A phenylalanine on a strand, with a histidine and an arginine nearby, marks the binding site on this target, an endonuclease domain-containing protein from Bacteroidota. The binder is a nanobody of 122 residues. Every structure and binding effect described here is computed, and none is measured.

Target sequence: MNAYKRVLSFAREMRKNPTPAEKYFWGKVRNRQLDGKKFNRQFIMQHDEVMDVPHFFIADFYCHEHRLVVELDGGIHKQQADYDKIREEVLKEMGFSIIRFPNELVLGDWPTVERRLRSCWL

Starting nanobody: QVQLVESGGGSAQPGGSLRLSCAVSGSLSGLSSVGWFRQAPGKQRELVARIERSDDSTNYADSVKGRFTISRDNGWNTVYLQSNSLKPEDSAVYYCNVELLNEEELILQTYWGQGTQVTVSS

Numbering runs sequentially along each chain and follows no antibody scheme. At the start, the binder's CDR3 loop lies along the strand bearing target Phe43, pairing backbone to backbone with target Ile44 and Gln46. Each round makes replacements in the parent sequence, the best design so far, and is judged against it.

## Round 1: position 99

Problem: Suppose someone changes binder glutamate 99 to aspartate. Is that an upgrade for predicted binding?

Solution: No, it is a predicted downgrade. Both acids form a salt bridge from CDR3 to target Arg67, so the contacts alone do not explain the loss. Aspartate is one carbon shorter and may reach its partner with poorer geometry. Glu99 stays.

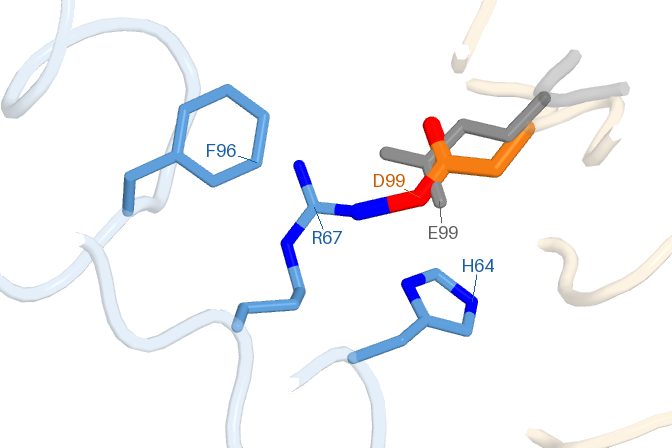
Glutamate 99 to aspartate, with the old side chain in gray, the new one in orange and target His64, Arg67 and Phe96 in blue. In every panel, a dashed line is a polar contact in that particular model; the discussion ignores those that don't recur across predictions.

## Round 2: position 32

Problem: In which direction does serine 32 to arginine, in the binder's CDR1, push modelled binding?

Solution: Nowhere much; the prediction stays about level. Arginine keeps serine's hydrogen bond to target His64 and also rests against it. Elsewhere, binder Arg50 gains a hydrogen bond to the backbone of target Met94, while binder Phe37 loses contact with that residue, so the changes may cancel. Ser32 stays.

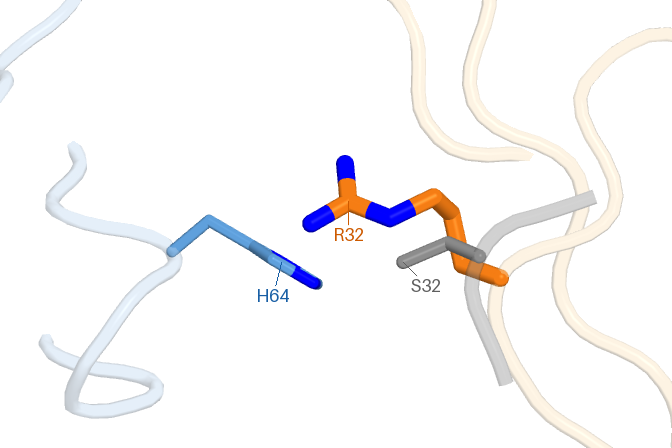
Serine 32 to arginine, beside target His64.

## Round 3: position 105

Problem: Does glutamate 105 to aspartate, in CDR3, reduce the binder's predicted affinity?

Solution: Yes, predicted affinity falls sharply. Glutamate lies against Leu8 on a target helix, whereas the aspartate variant cannot be placed reliably on the target. The charge is unchanged, which suggests that reach or loop shape matters here. Glu105 stays.

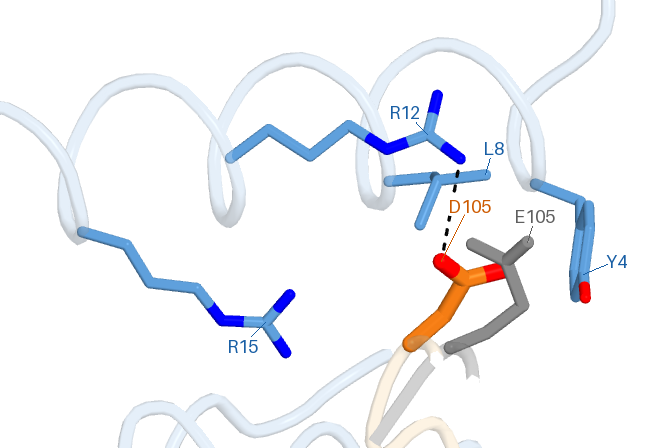
Glutamate 105 to aspartate, with target Tyr4, Leu8, Arg12 and Arg15.

## Round 4: position 101

Problem: Would changing leucine 101 to tyrosine, in the binder's CDR3, be an upgrade for computed binding?

Solution: Yes, a computed upgrade. Tyrosine preserves leucine's contacts with target Phe43 and His64 and adds a hydrogen bond to target Asn40. Its ring probably suits the two aromatic neighbours while its hydroxyl offers a polar tip. Binder Arg45 also gains a salt bridge to target Glu93. Tyr101 enters the parent sequence.

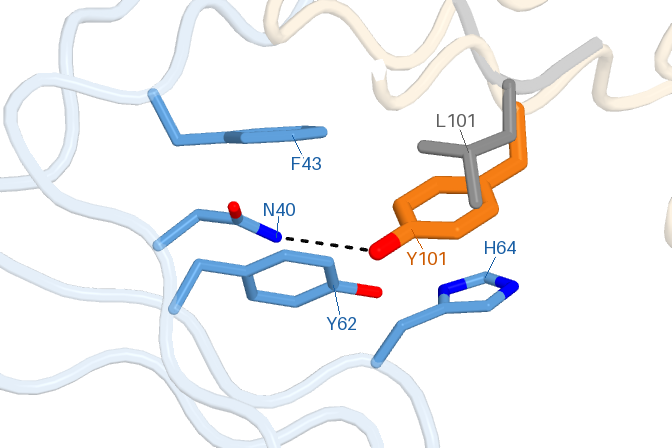
Leucine 101 to tyrosine, with target Asn40, Phe43, Tyr62 and His64.

## Round 5: position 109

Problem: Which way does glutamine 109 to arginine, in the binder's CDR3, move predicted binding?

Solution: The prediction hardly moves. Either residue lies against target Gln46 and hydrogen bonds to it, and the added charge finds no acidic partner. Arginine appears to do the same job, and the parent sequence is unchanged.

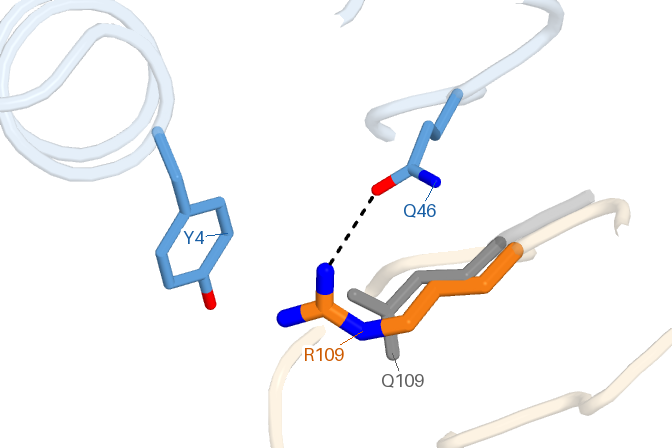
Glutamine 109 to arginine, with target Tyr4 and Gln46.

## Round 6: positions 50 and 105

Problem: Do arginine 50 to glutamine in CDR2 and glutamate 105 to tryptophan in CDR3 together reduce the binder's expected affinity?

Solution: Yes, expected affinity drops greatly. In the parent sequence, Arg50 hydrogen bonds to the backbone of target Met94 and rests against target Arg67 despite their like charges, while Glu105 just grazes target Tyr4 and Leu8. The variant has no dependable bound arrangement, and the loss cannot be assigned to either replacement. Both are dropped.

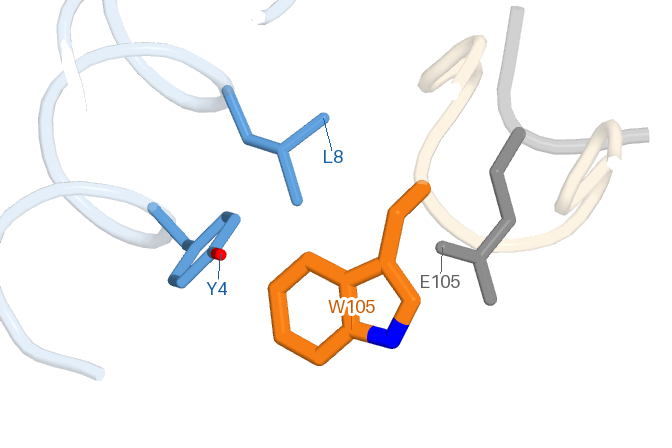
Glutamate 105 to tryptophan, with target Tyr4 and Leu8.

## Round 7: positions 106 and 110

Problem: Suppose the binder's CDR3 takes both leucine 106 to tyrosine and threonine 110 to leucine. Is that an upgrade for modelled binding?

Solution: No, a modelled downgrade. Tyr106 keeps the contacts with target Arg15 and Phe43 and the backbone bond to Ile44, but loses Asn40. Leu110 keeps the backbone pairing with target Gln46 and gives up threonine's other hydrogen bond to it, while touching target His47 and Phe96 as well as Met94.

Elsewhere, binder Ser33 and Glu52 engage target Arg67 and binder Phe37 meets target Gly95, but the salt bridge to target Glu93 goes. The lost polar contacts may outweigh the gains, though neither replacement is tested alone. Neither is kept.

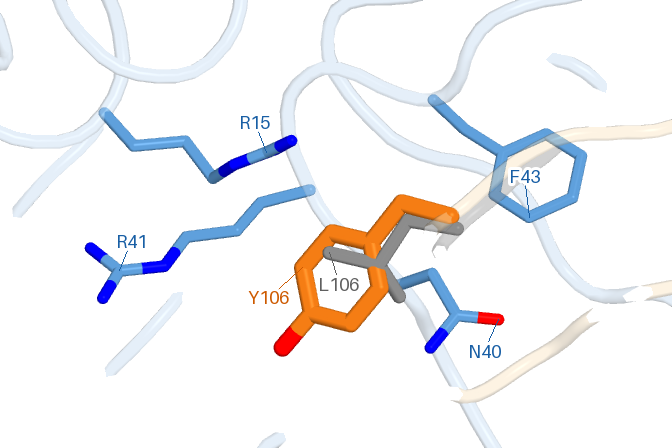
Leucine 106 to tyrosine, with target Arg15, Asn40, Arg41 and Phe43.

## Round 8: position 101

Problem: In which direction does binder tyrosine 101 to threonine push computed binding?

Solution: Steeply downward, by the prediction. Tyrosine spans target Asn40, Phe43 and His64, while the threonine variant yields no trustworthy model of the complex. A short, branched side chain probably cannot cover that patch, even with a hydroxyl. Tyr101 stays.

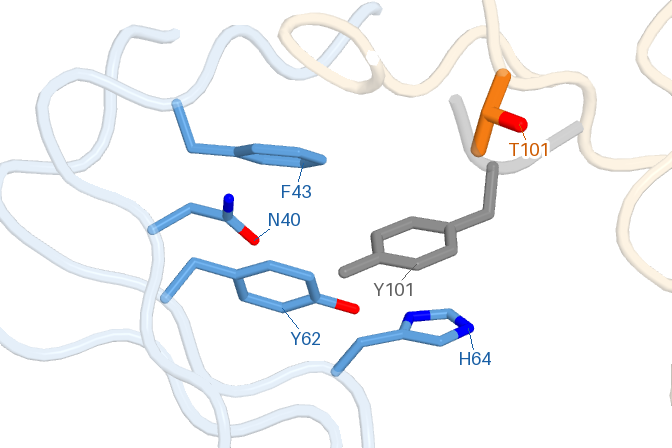
Tyrosine 101 to threonine, with target Asn40, Phe43, Tyr62 and His64.

## Round 9: position 108

Problem: Does leucine 108 to asparagine, in CDR3, lower the binder's predicted affinity?

Solution: Yes, predicted affinity declines. The backbone bonds to target Ile44 and Gln46 survive, but the side chain trades target Phe43 and Phe96 for Met45, and binder Arg45 loses its salt bridge. A polar amide is likely a poor substitute for leucine against two nonpolar rings. Leu108 stays.

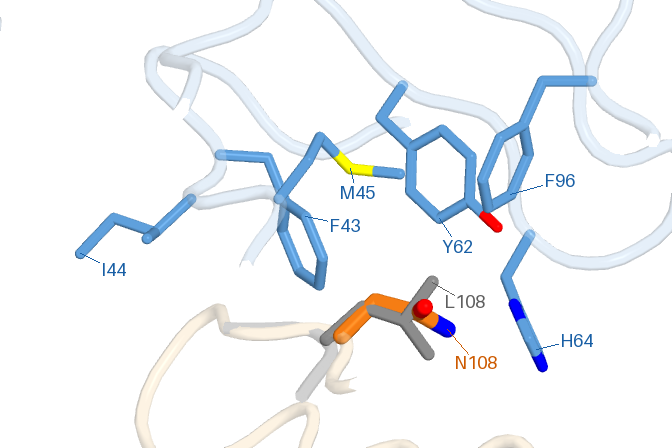
Leucine 108 to asparagine, with target Phe43, Ile44, Met45, Tyr62, His64 and Phe96.

## Round 10: position 32

Problem: Suppose someone changes binder serine 32 to leucine. Would expected binding improve?

Solution: No, a large downgrade is expected. Serine now only brushes target His64, and the leucine variant's position on the target is uncertain. Size alone is an unlikely cause, since arginine is tolerated in round 2; this spot may need a polar side chain. Ser32 stays.

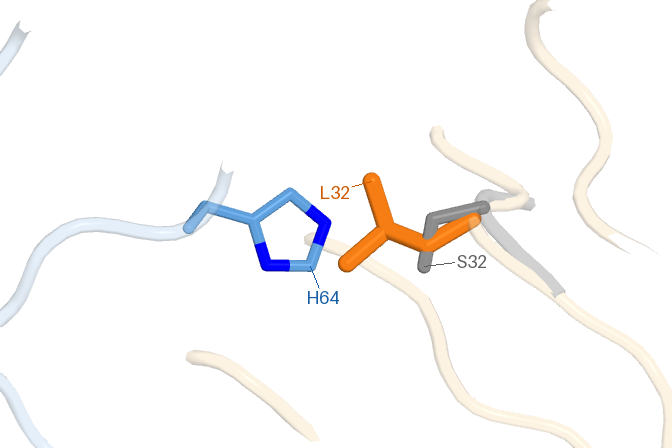
Serine 32 to leucine, with the variant laid onto the earlier design's pose beside target His64.

## Round 11: position 50

Problem: Which way does binder arginine 50 to tyrosine push modelled binding?

Solution: Far downward in the model. Tyrosine removes the like-charge pairing with target Arg67 but makes no lasting target contact. Arginine's packing there and its hydrogen bond to the target Met94 backbone vanish, as does binder Arg45's salt bridge. Those contacts seem worth more than any repulsion costs. Arg50 stays.

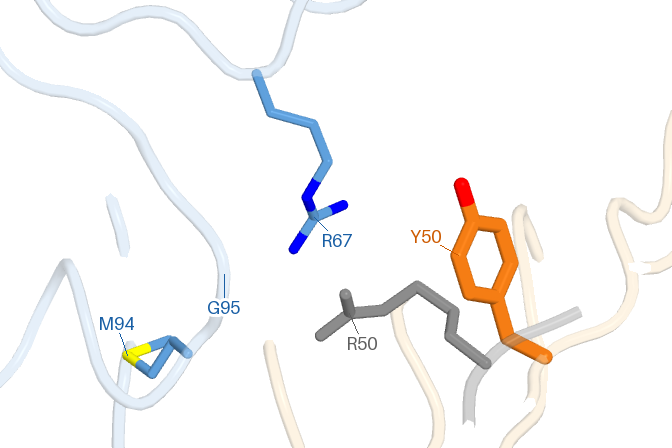
Arginine 50 to tyrosine, with target Arg67, Met94 and Gly95.

## Round 12: positions 106 and 109

Problem: Do leucine 106 to proline and glutamine 109 to arginine together reduce the binder's computed affinity?

Solution: No, computed affinity rises. Proline gives up target Arg15 but holds Asn40, Phe43 and the backbone bond to Ile44. Arg109 still rests on target Gln46 and now touches and hydrogen bonds to target Tyr4, while binder Ser32 regains its bond to target His64.

Arg109 alone makes little difference in round 5, which points to proline or to the combination. Proline's ring may steady the loop in its bound shape. Both replacements enter the parent sequence.

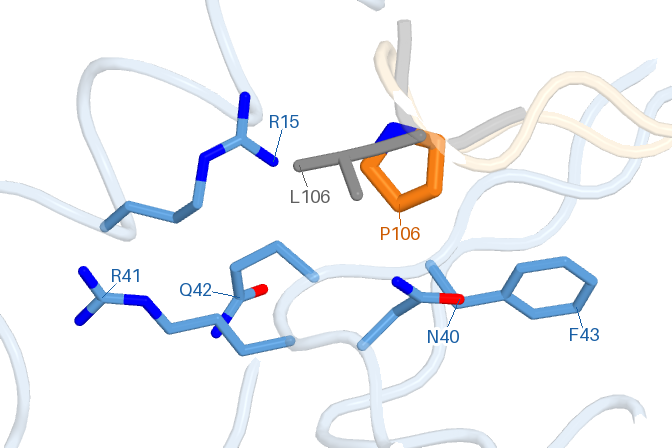
Leucine 106 to proline, with target Arg15, Asn40, Arg41, Gln42 and Phe43.

## Round 13: position 101

Problem: Would binder tyrosine 101 to proline be an upgrade for predicted binding?

Solution: No, a severe predicted downgrade. Of tyrosine's contacts with target Asn40, Phe43, Tyr62 and His64, proline keeps only the last. Binder Leu108 picks up target His64, but binder Thr110 loses its hydrogen bonds to target Gln46. Like threonine, proline seems too small for this patch, and it may also distort the loop. Tyr101 stays.

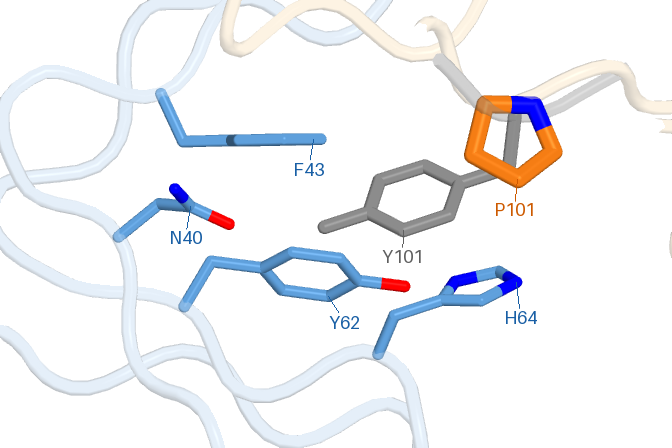
Tyrosine 101 to proline, with target Asn40, Phe43, Tyr62 and His64.

## Round 14: position 52

Problem: In which direction does glutamate 52 to methionine, in the binder's CDR2, push expected binding?

Solution: Upward, according to the prediction. Neither side chain touches the target consistently, and binder Thr110 even loses its backbone pairing with target Gln46, so the contacts do not explain the gain. Met52 enters the parent sequence.

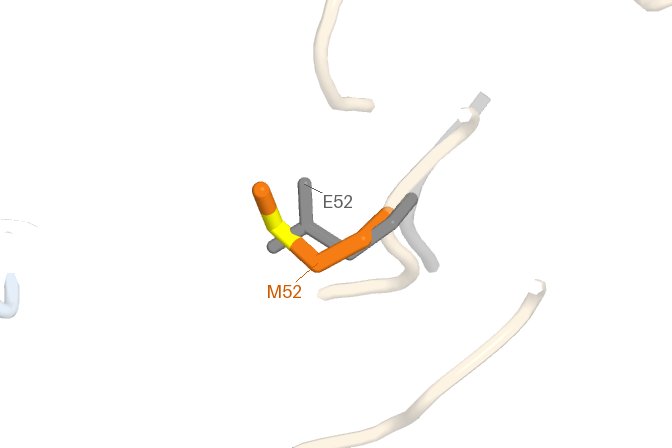
Glutamate 52 to methionine, with no target residue close enough to be drawn.

## Round 15: position 108

Problem: Does leucine 108 to phenylalanine reduce the binder's modelled affinity?

Solution: Yes, modelled affinity falls greatly. Phenylalanine keeps leucine's backbone bonds and its contacts with target Phe43 and Phe96, and adds Met45, His64 and Met94. Binder Tyr101, Arg109 and Thr110 gain contacts too, so no lost interaction accounts for the result. The larger ring may crowd a space that leucine already fits. Leu108 stays.

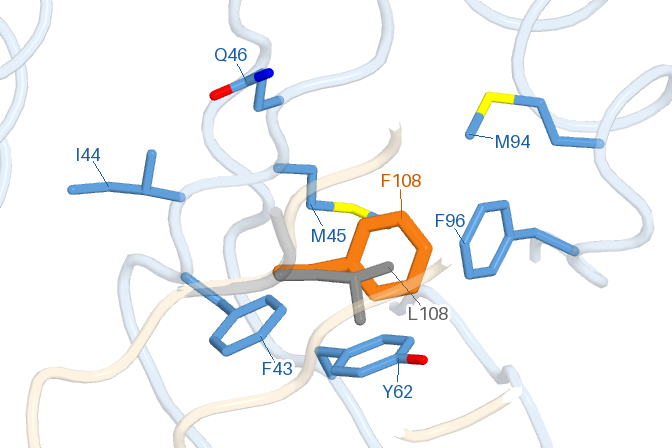
Leucine 108 to phenylalanine, with target Phe43, Ile44, Met45, Gln46, Tyr62, Met94 and Phe96.

## What the target wants

The best design carries glutamate 52 to methionine, leucine 101 to tyrosine, leucine 106 to proline and glutamine 109 to arginine. Its predicted binding is far better than the starting nanobody's, and its interface is modelled with confidence.

Final sequence: QVQLVESGGGSAQPGGSLRLSCAVSGSLSGLSSVGWFRQAPGKQRELVARIMRSDDSTNYADSVKGRFTISRDNGWNTVYLQSNSLKPEDSAVYYCNVELYNEEEPILRTYWGQGTQVTVSS

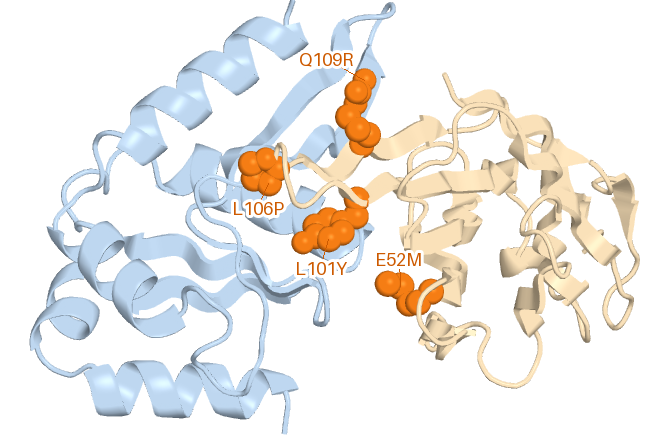
The whole final complex, with the target in pale blue, the binder in pale orange and the side chains that differ from the start as orange spheres.

The predictions favor a CDR3 that pairs its backbone with target Ile44 and Gln46 and surrounds target Phe43. On the binder, position 101 does best with tyrosine, which offers both a ring and a hydrogen bond to target Asn40. Position 108 favors leucine's moderate, nonpolar bulk, while neighbouring Ile107 covers target Tyr4 and Ile44. Compact, rigid Pro106 is favored in company with the hydrogen-bonding Arg109.

Around that core, the predictions favor binder glutamates at 99, facing target Arg67, and at 105, facing target Tyr4. They also favor a polar residue at 32, arginine at 50 despite its like-charged neighbour, and, for unclear reasons, methionine at 52. They count against shortening either glutamate, putting a small residue at 101, making 108 polar or bulkier, and placing leucine at 32 or tyrosine at 50.